The target was a bacterial peptidyl-prolyl cis-trans isomerase.

Target sequence: MAVIKTTKGTIKIKLYKEKVPLTVANFVNLSLRGFYDGIVFHRVIPNFMIQTGDPLGTGYGGPGYKFEDEFVDELKHDSPGVVSMANAGPNTNGSQFFITHVPTPWLNGHHTVFGKVISGQNVVNAIQKGDKIISITIEGEWKDLLEKEKARVKEWNKVLDNTAKRLDKHLKEPPI

Starting minibinder sequence: MSIEEIKEELKENIREIFRDPYFKNISFKEFYEAASMHFKYFLESRNLSPEQRKQLKEQLREIITEVYAIFVKDR

Computed backbone of the complex, before any changes:
């Protein structure tokens, strides 16, 4: 589970770590390092979704690496509060993600669904462009997940260290 | 808000939804279906007069067609 504190309140999301382990490992690693702290919701479209996770705040930035899609038939954009990866086409996942206001089924098979809001949909619905992530806290067991994805997580953290320098952003130590 | 301002807001929302590179080659049928779903929620979220609702519903196909034509031209 992840606890997202924002300038409009707190959102709690469950993470589908069993079904989409690579995508969840990416999100957990970035969160534990404080990568998302202070990042703006740069794209908010009423009656669609809120989007964030770009350290540049423009929609063109990311963590310095990209990784493959993890599409799972059971995980659909079929309700409010679906947490899914933004991308620039196939296999271009980075750090940007969005949370839906309403069902968006045309996105199925094109954006990796990796979580669901379990409390705070009212916060999701109240967020406007310019609101920010204050922090993301990971609750529950995550060490086993990151150990399973160890090779990728270590590779990503090397890249992330360089990205942090270029952005003059201070990150916490890698969790693994 | 005037009906023209409401129509422009709807057009802008549709443009933003389909800015995703995945939709670079979206068919008109798929575009129309997705835009129509957004329109349903657009109407539900607003406190429009009965006349404004009727006008938007009557003009929806034209609005979506206009936005799609611009979208295709900008590919």
């Amino acid at each position: 589970m992840a606890v997202i504190k924002t300038t409009k309140g707190t959102i709690k999301i469950k993470l589908y770590k069993e079904k989409v382990p690579l995508t969840v490992a990416n999100f957990v690693n970035l969160s534990l390092r404080g990568f998302y702290d202070g990042i703006v919701f740069h794209r908010v479209i009423p009656n669609f979704m809120i989007q964030t996770g770009d350290p540049l705040g423009t929609g063109y930035g990311g963590p310095g690496y990209k990784f493959e899609d993890e599409f799972v038939d059971e995980l659909k954009h079929d309700s409010p509060g679906v947490v899914s990866m933004a991308n620039a086409g196939p296999n271009t996942n980075g750090s940007q993600f969005f949370i839906t206001h309403v069902p968006t089924p045309w996105l199925n098979g094109h954006h990796t669904v990796f979580g669901k809001v379990i409390s705070g949909q009212n916060v999701v619905n109240a967020i406007q462009k310019g609101d920010k992530i204050i922090s993301i806290t990971i609750e529950g067991e995550w060490k086993d997940l990151l150990e399973k994805e160890k090779a990728r997580v270590k590779e990503w953290n090397k890249v992330l260290d360089n990205t942090a320098k270029r952005l003059d952003k201070h990150l916490k130590e890698p969790p693994i | 808000m005037s009906i023209e301002e409401i129509k422009e807001e709807l057009k802008e929302n549709i443009r933003e939804i389909f800015r995703d590179p995945y939709f670079k080659n979206i068919s008109f049928k798929e575009f129309y279906e997705a835009a129509s779903m957004h329109f349903k929620y657009f109407l539900e979220s607003r406190n429009l007069s009965p006349e404004q609702r009727k006008q938007l519903k009557e003009q929806l196909r034209e609005i979506i067609t206009e936005v799609y034509a611009i979208f295709v031209k900008d590919r």

All structures and binding outcomes described here came from computational prediction, and none was measured.

The first variant carried p.Glu16Asp, in the binder's first helix, and was predicted to bind about as well as the starting design. Glu16 made a backbone hydrogen bond with the target's Arg43 and lay against the target's Ile45, and Asp16 did both as well. The mutation shortened the side chain by one carbon but preserved its negative charge, which suits a site near an arginine. That small difference in reach seemed to matter little, and the starting design remained the current lead.

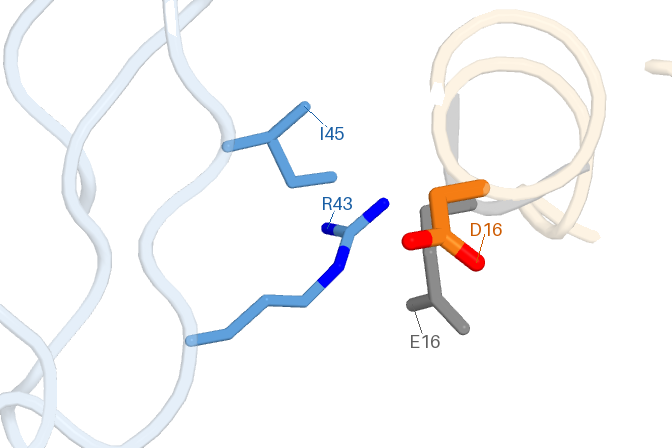
The site of p.Glu16Asp is shown with the target's Arg43 and Ile45, with the old side chain in gray, the new one in orange and target residues in blue. Throughout, dashed lines are the polar contacts of just the one model drawn; a bond that most other predictions lack is treated as absent in the text.

With p.Pro21Leu, in the loop after the first helix, predicted affinity was essentially unchanged. Pro21 had rested against the target's Ala88, whereas Leu21 found no lasting partner. Nearby, the binder's Arg19 came into contact with the target's Arg43. Either the proline's contact was worth little or the rearrangement made up for it. The mutation was not kept.

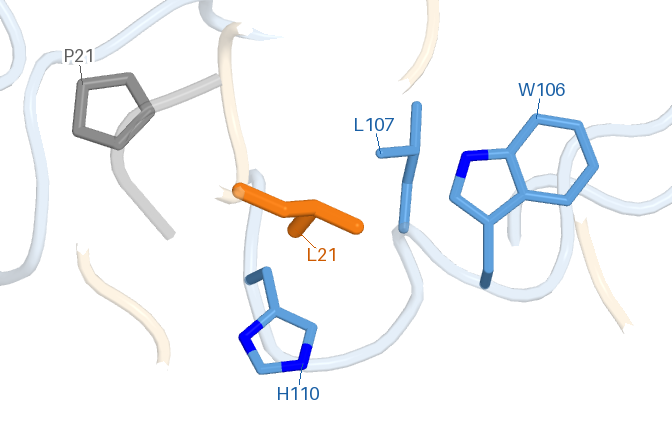
The p.Pro21Leu site is shown with the target's Trp106, Leu107 and His110, with the old binder superimposed on the new pose.

The mutation p.Ala34Ile, in the second helix, ranked better than the starting design. Ala34 touched the target's Trp106 with only a methyl group. Ile34 met the same tryptophan with a larger, branched hydrocarbon side chain, which probably covered more of the ring and shielded it from water. Elsewhere, the binder's Asn13 gained a hydrogen bond to the backbone of the target's Pro46, while the binder's Met37 lost contact with the target's Pro105. The benefit may therefore have included a small shift in how the binder sat. This variant became the current lead.

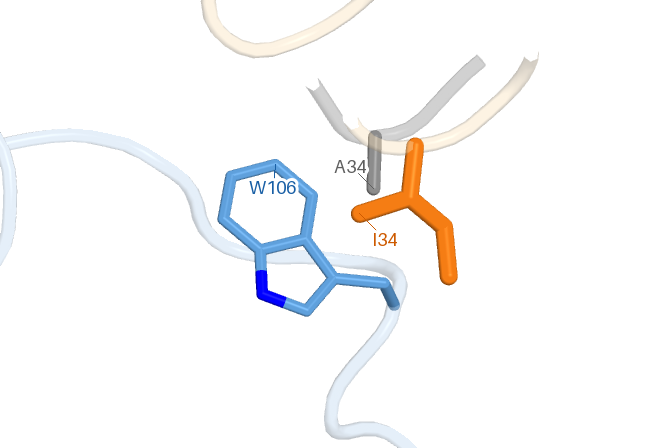
The p.Ala34Ile site is shown beside the target's Trp106.

Next came p.Arg19Tyr, near the end of the first helix, which ranked level with the current lead. Arg19 had placed its positive charge close to that of the target's Arg43. Tyr19 removed this pairing and formed a hydrogen bond with the target's Tyr60. Both changes look favorable on paper, so the contacts did not explain the flat result. One possibility is that surrounding water softened the repulsion and also competed for the new hydrogen bond. Arg19 stayed.

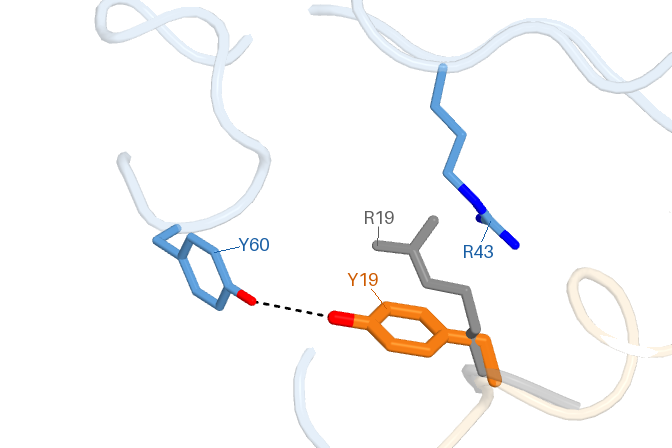
The p.Arg19Tyr site is shown with the target's Arg43 and Tyr60.

Predicted affinity was higher with p.Ser45His, toward the end of the second helix. The small Ser45 had formed a hydrogen bond with the target's Asn47, while the larger His45 lay against the target's Val102. The target's Asn47 gained a different hydrogen-bond partner in the binder's Glu9, and the binder's Met37 recovered its contact with the target's Pro105. Histidine offers a flat ring as well as polar nitrogens, which plausibly suited a spot where a nonpolar valine adjoins a polar asparagine. His45 joined Ile34 in the current lead.

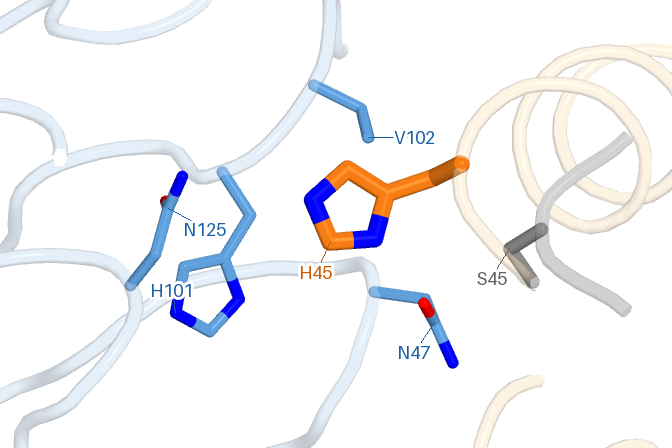
The p.Ser45His site is shown with the target's Asn47, His101, Val102 and Asn125.

One helical turn earlier, p.Tyr41Arg was predicted to bind far worse. Tyr41 had spread across the target's Val102, Pro103 and Pro105, a largely nonpolar patch well matched to an aromatic ring. Arg41 still touched Val102 and made a hydrogen bond to the backbone of Pro103, but no longer reached Pro105. The binder also lost the hydrogen bonds from Glu9 and Asn13, along with the contact between its Met37 and the target's Pro105. A flexible, charged side chain was apparently a poor substitute for the ring, even with a new hydrogen bond, and losses so far from the mutation suggested that Tyr41 helped position the whole binder. The tyrosine was retained.

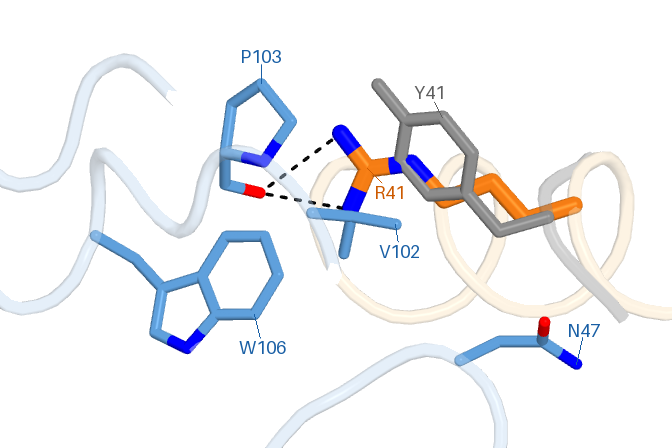
The p.Tyr41Arg site is shown with the target's Asn47, Val102, Pro103 and Trp106, with the old binder superimposed on the new pose.

The variant with p.Ile34Arg ranked far worse than the current lead. Ile34 had sat against the target's Trp106, but with arginine there the binder could not be placed reliably, so no new contacts could be read. Arginine can stack against tryptophan when the geometry allows. Here its long, charged side chain may simply not have fitted the space that isoleucine occupied. The mutation was dropped.

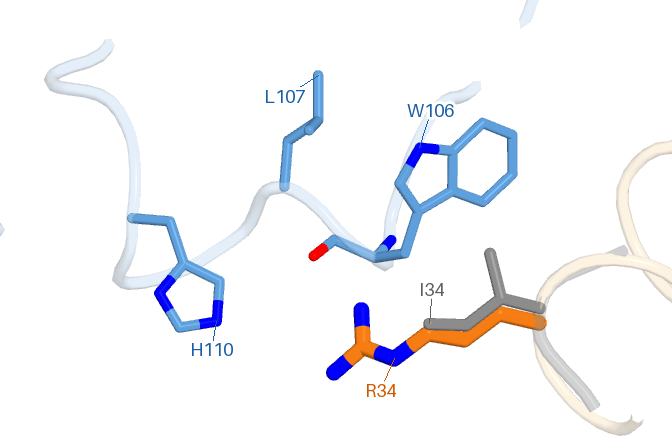
The p.Ile34Arg variant is laid onto the earlier design's pose, with the target's Trp106, Leu107 and His110 drawn.

In the third helix, p.Ala69Glu made no appreciable difference to predicted affinity. Neither alanine nor glutamate maintained contact with the target. Both residues are comfortable in helices, and the added charge presumably had little to act on so far from the interface. The current lead kept Ala69.

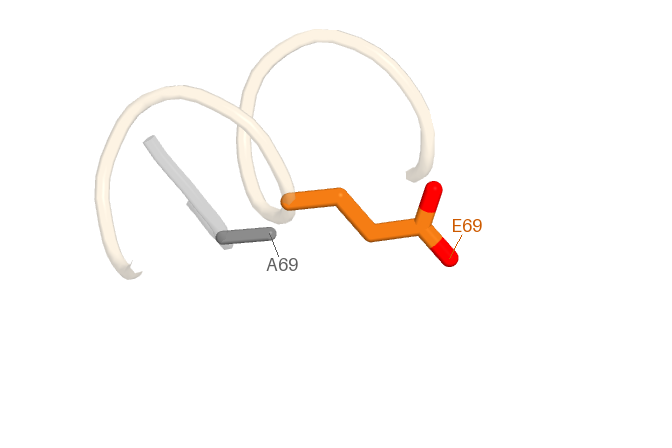
The p.Ala69Glu site is shown, with no target residue close enough to be drawn.

The mutation p.Ile34Met gave a much lower predicted affinity. Isoleucine's contact with the target's Trp106 gave way to a complex too uncertain to interpret. Methionine is nonpolar and similar to isoleucine in volume, so neither charge nor bulk alone could account for the results at this position. Alanine had been workable and isoleucine better, while the long, flexible arginine and methionine both fared badly. The simplest inference was that the site favored a compact nonpolar shape, and Ile34 stayed.

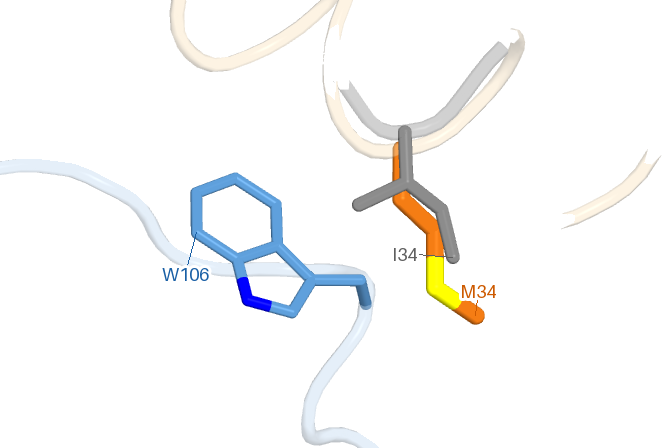
The p.Ile34Met site is shown beside the target's Trp106.

Back in the first helix, p.Ile17Met was predicted to bind worse. Met17 touched the target's Phe48 and Trp106, just as Ile17 had, so the differences appeared elsewhere. The binder's His38 gained contact with the target's Asn47, but the hydrogen bonds from the binder's Glu9 and Asn13 disappeared, as did the contact between its Met37 and the target's Pro105. The branched isoleucine may have wedged against the aromatic rings in a way that held the rest of the interface in register. Keeping the same neighbors was not enough, and the mutation was set aside.

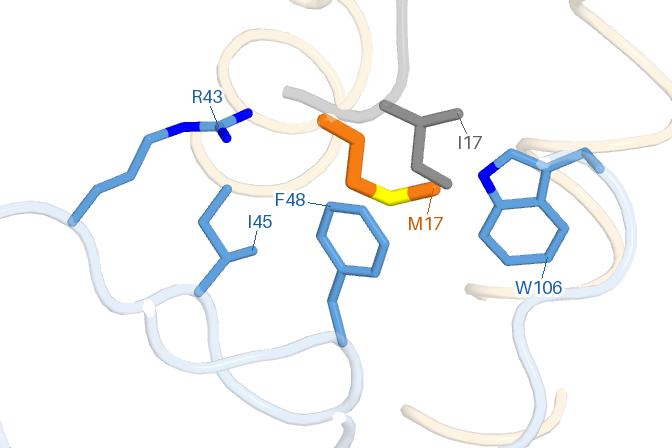
The p.Ile17Met site is shown with the target's Arg43, Ile45, Phe48 and Trp106.

A turn earlier in that helix, p.Asn13Met ranked much worse. Asn13 had formed a hydrogen bond to the backbone of the target's Pro46, and the methionine variant yielded no trustworthy binding arrangement. A proline's backbone offers a carbonyl oxygen, to which asparagine's amide can donate a hydrogen bond and methionine's side chain cannot. Losing that bond, or crowding the site with a longer side chain, could have unsettled the complex. Asn13 was kept.

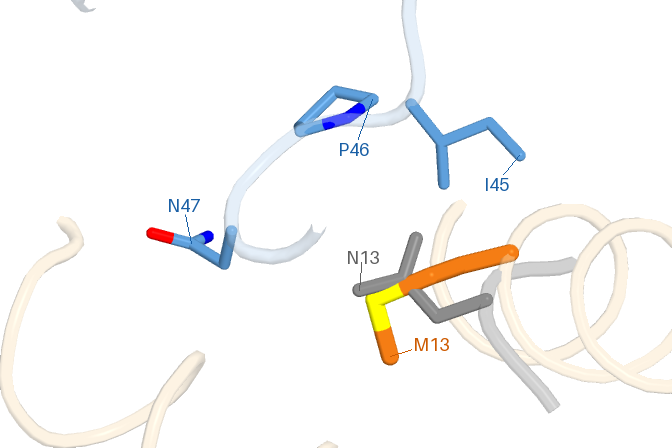
The p.Asn13Met site is shown with the target's Ile45, Pro46 and Asn47.

The variant carrying p.Asn47Gly was predicted to bind better. This mutation changed the binder's own Asn47, in the loop after the second helix, which should not be confused with the target residue of the same name and number. Neither the asparagine nor the glycine had a persistent contact with the target, so contacts did not explain the gain. Glycine can adopt backbone angles that strain other residues, and it may have eased the turn out of the helix. Gly47 was carried forward with Ile34 and His45.

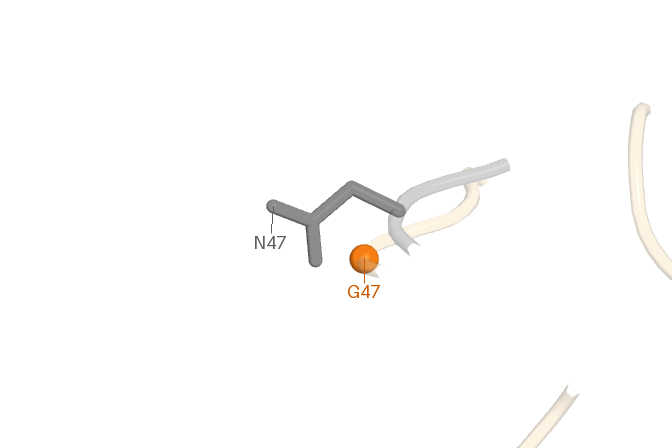
The binder's p.Asn47Gly site is shown, with no target residue near enough to be drawn.

With p.Leu43Ala, in the binder's second helix, predicted affinity was far higher. Again, neither the old nor the new residue stayed in contact with the target, and the interface offered no direct explanation. Position 43 lies between the binder's Tyr41 and His45 in sequence but points in a different direction. A smaller side chain that favors helices might have let this segment settle differently against the rest of the binder, although that remained a conjecture. Ala43 became part of the current lead.

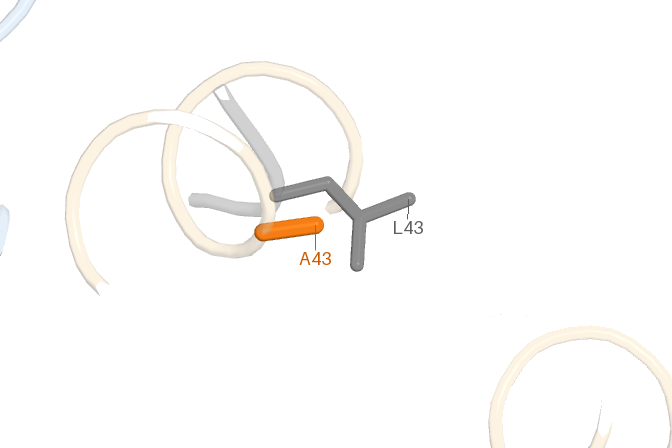
The binder's p.Leu43Ala site is shown, with no target residue in drawing range.

The mutation p.Asp20Pro, at the start of the loop after the first helix, ranked worse. Asp20 had made a hydrogen bond with the target's His111, which Pro20 only grazed. New contacts between the binder's Arg19 and the target's Arg43, and between the binder's Tyr22 and the target's His111, did not make up the difference. Proline has no side-chain group to accept a hydrogen bond, and placing it directly before Pro21 probably also constrained the loop. The aspartate stayed.

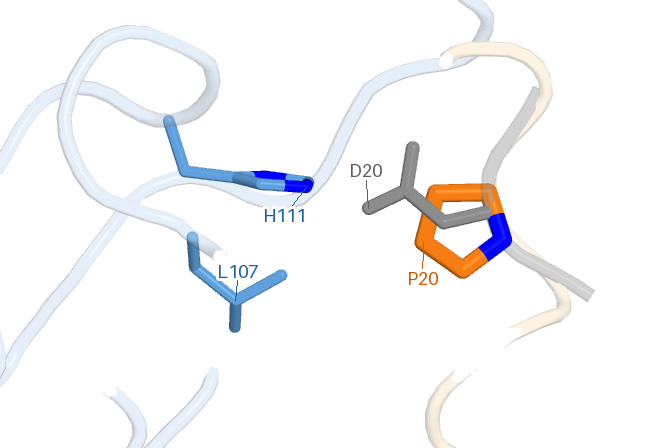
The p.Asp20Pro site is shown with the target's Leu107 and His111.

For p.Glu12Asn, in the first helix, the ranking was about the same as for the current lead. Glu12 had no regular partner on the target, and Asn12 merely brushed the target's Ile45. This position seemed to lie at the rim of the interface, where trading a charged side chain for a neutral polar one had little consequence. The mutation was not adopted.

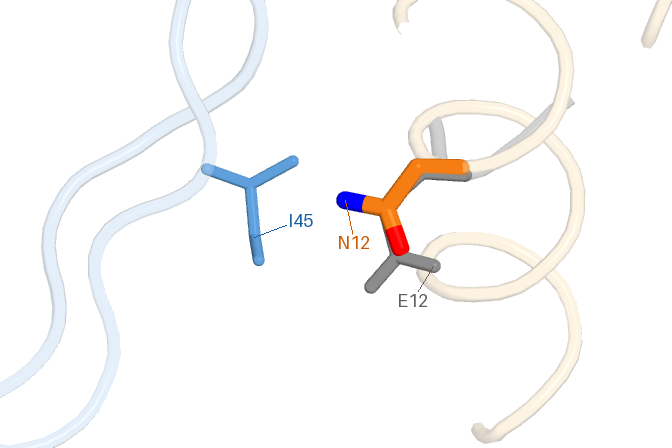
The p.Glu12Asn site is shown beside the target's Ile45.

The best design overall combined p.Ala34Ile, p.Leu43Ala, p.Ser45His and p.Asn47Gly. It was predicted to bind far better than the starting design, and its interface was modelled with confidence.

Final minibinder sequence: MSIEEIKEELKENIREIFRDPYFKNISFKEFYEIASMHFKYFAEHRGLSPEQRKQLKEQLREIITEVYAIFVKDR

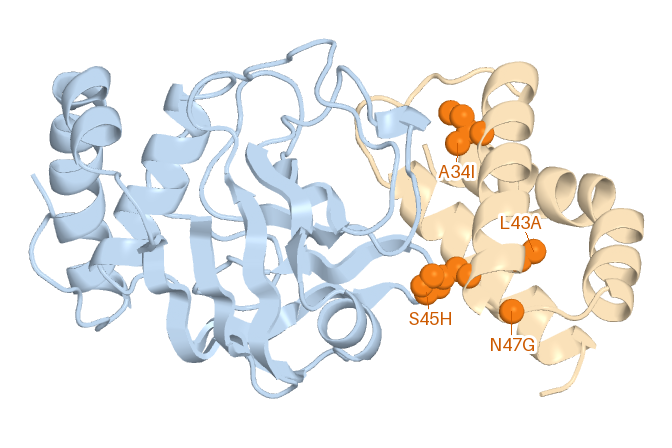
The whole final complex is shown with the target in pale blue, the binder in pale orange and the side chains that differ from the start as orange spheres.

Taken together, the predictions favored a closely fitted nonpolar core around the target's Trp106 and Phe48. In the final model, the binder's Ile17, Phe23, Ile34, Met37 and His38 surrounded the tryptophan, with Ile17 and His38 also meeting the phenylalanine. Compact, branched isoleucine was the preferred choice at binder positions 17 and 34. Beside this core, the predictions favored the aromatic ring of Tyr41 over the target's Val102, Pro103 and Pro105. They also favored the binder's His45, which in the final model lay against the target's Asn47, His101 and Val102 and formed a hydrogen bond with that asparagine.

Around the core, the predictions favored a hydrogen-bond donor at binder position 13 for the backbone of the target's Pro46, and aspartate at position 20 for the target's His111. Either acidic residue served at position 16, where the final glutamate formed a salt bridge with the target's Arg43. Binder positions 12, 19, 21 and 69 tolerated the substitutions tried, while small residues at positions 43 and 47 ranked better without steady contact with the target. The choices to avoid, by these predictions, were methionine at binder positions 13, 17 and 34, arginine at 34 and 41, and proline at 20.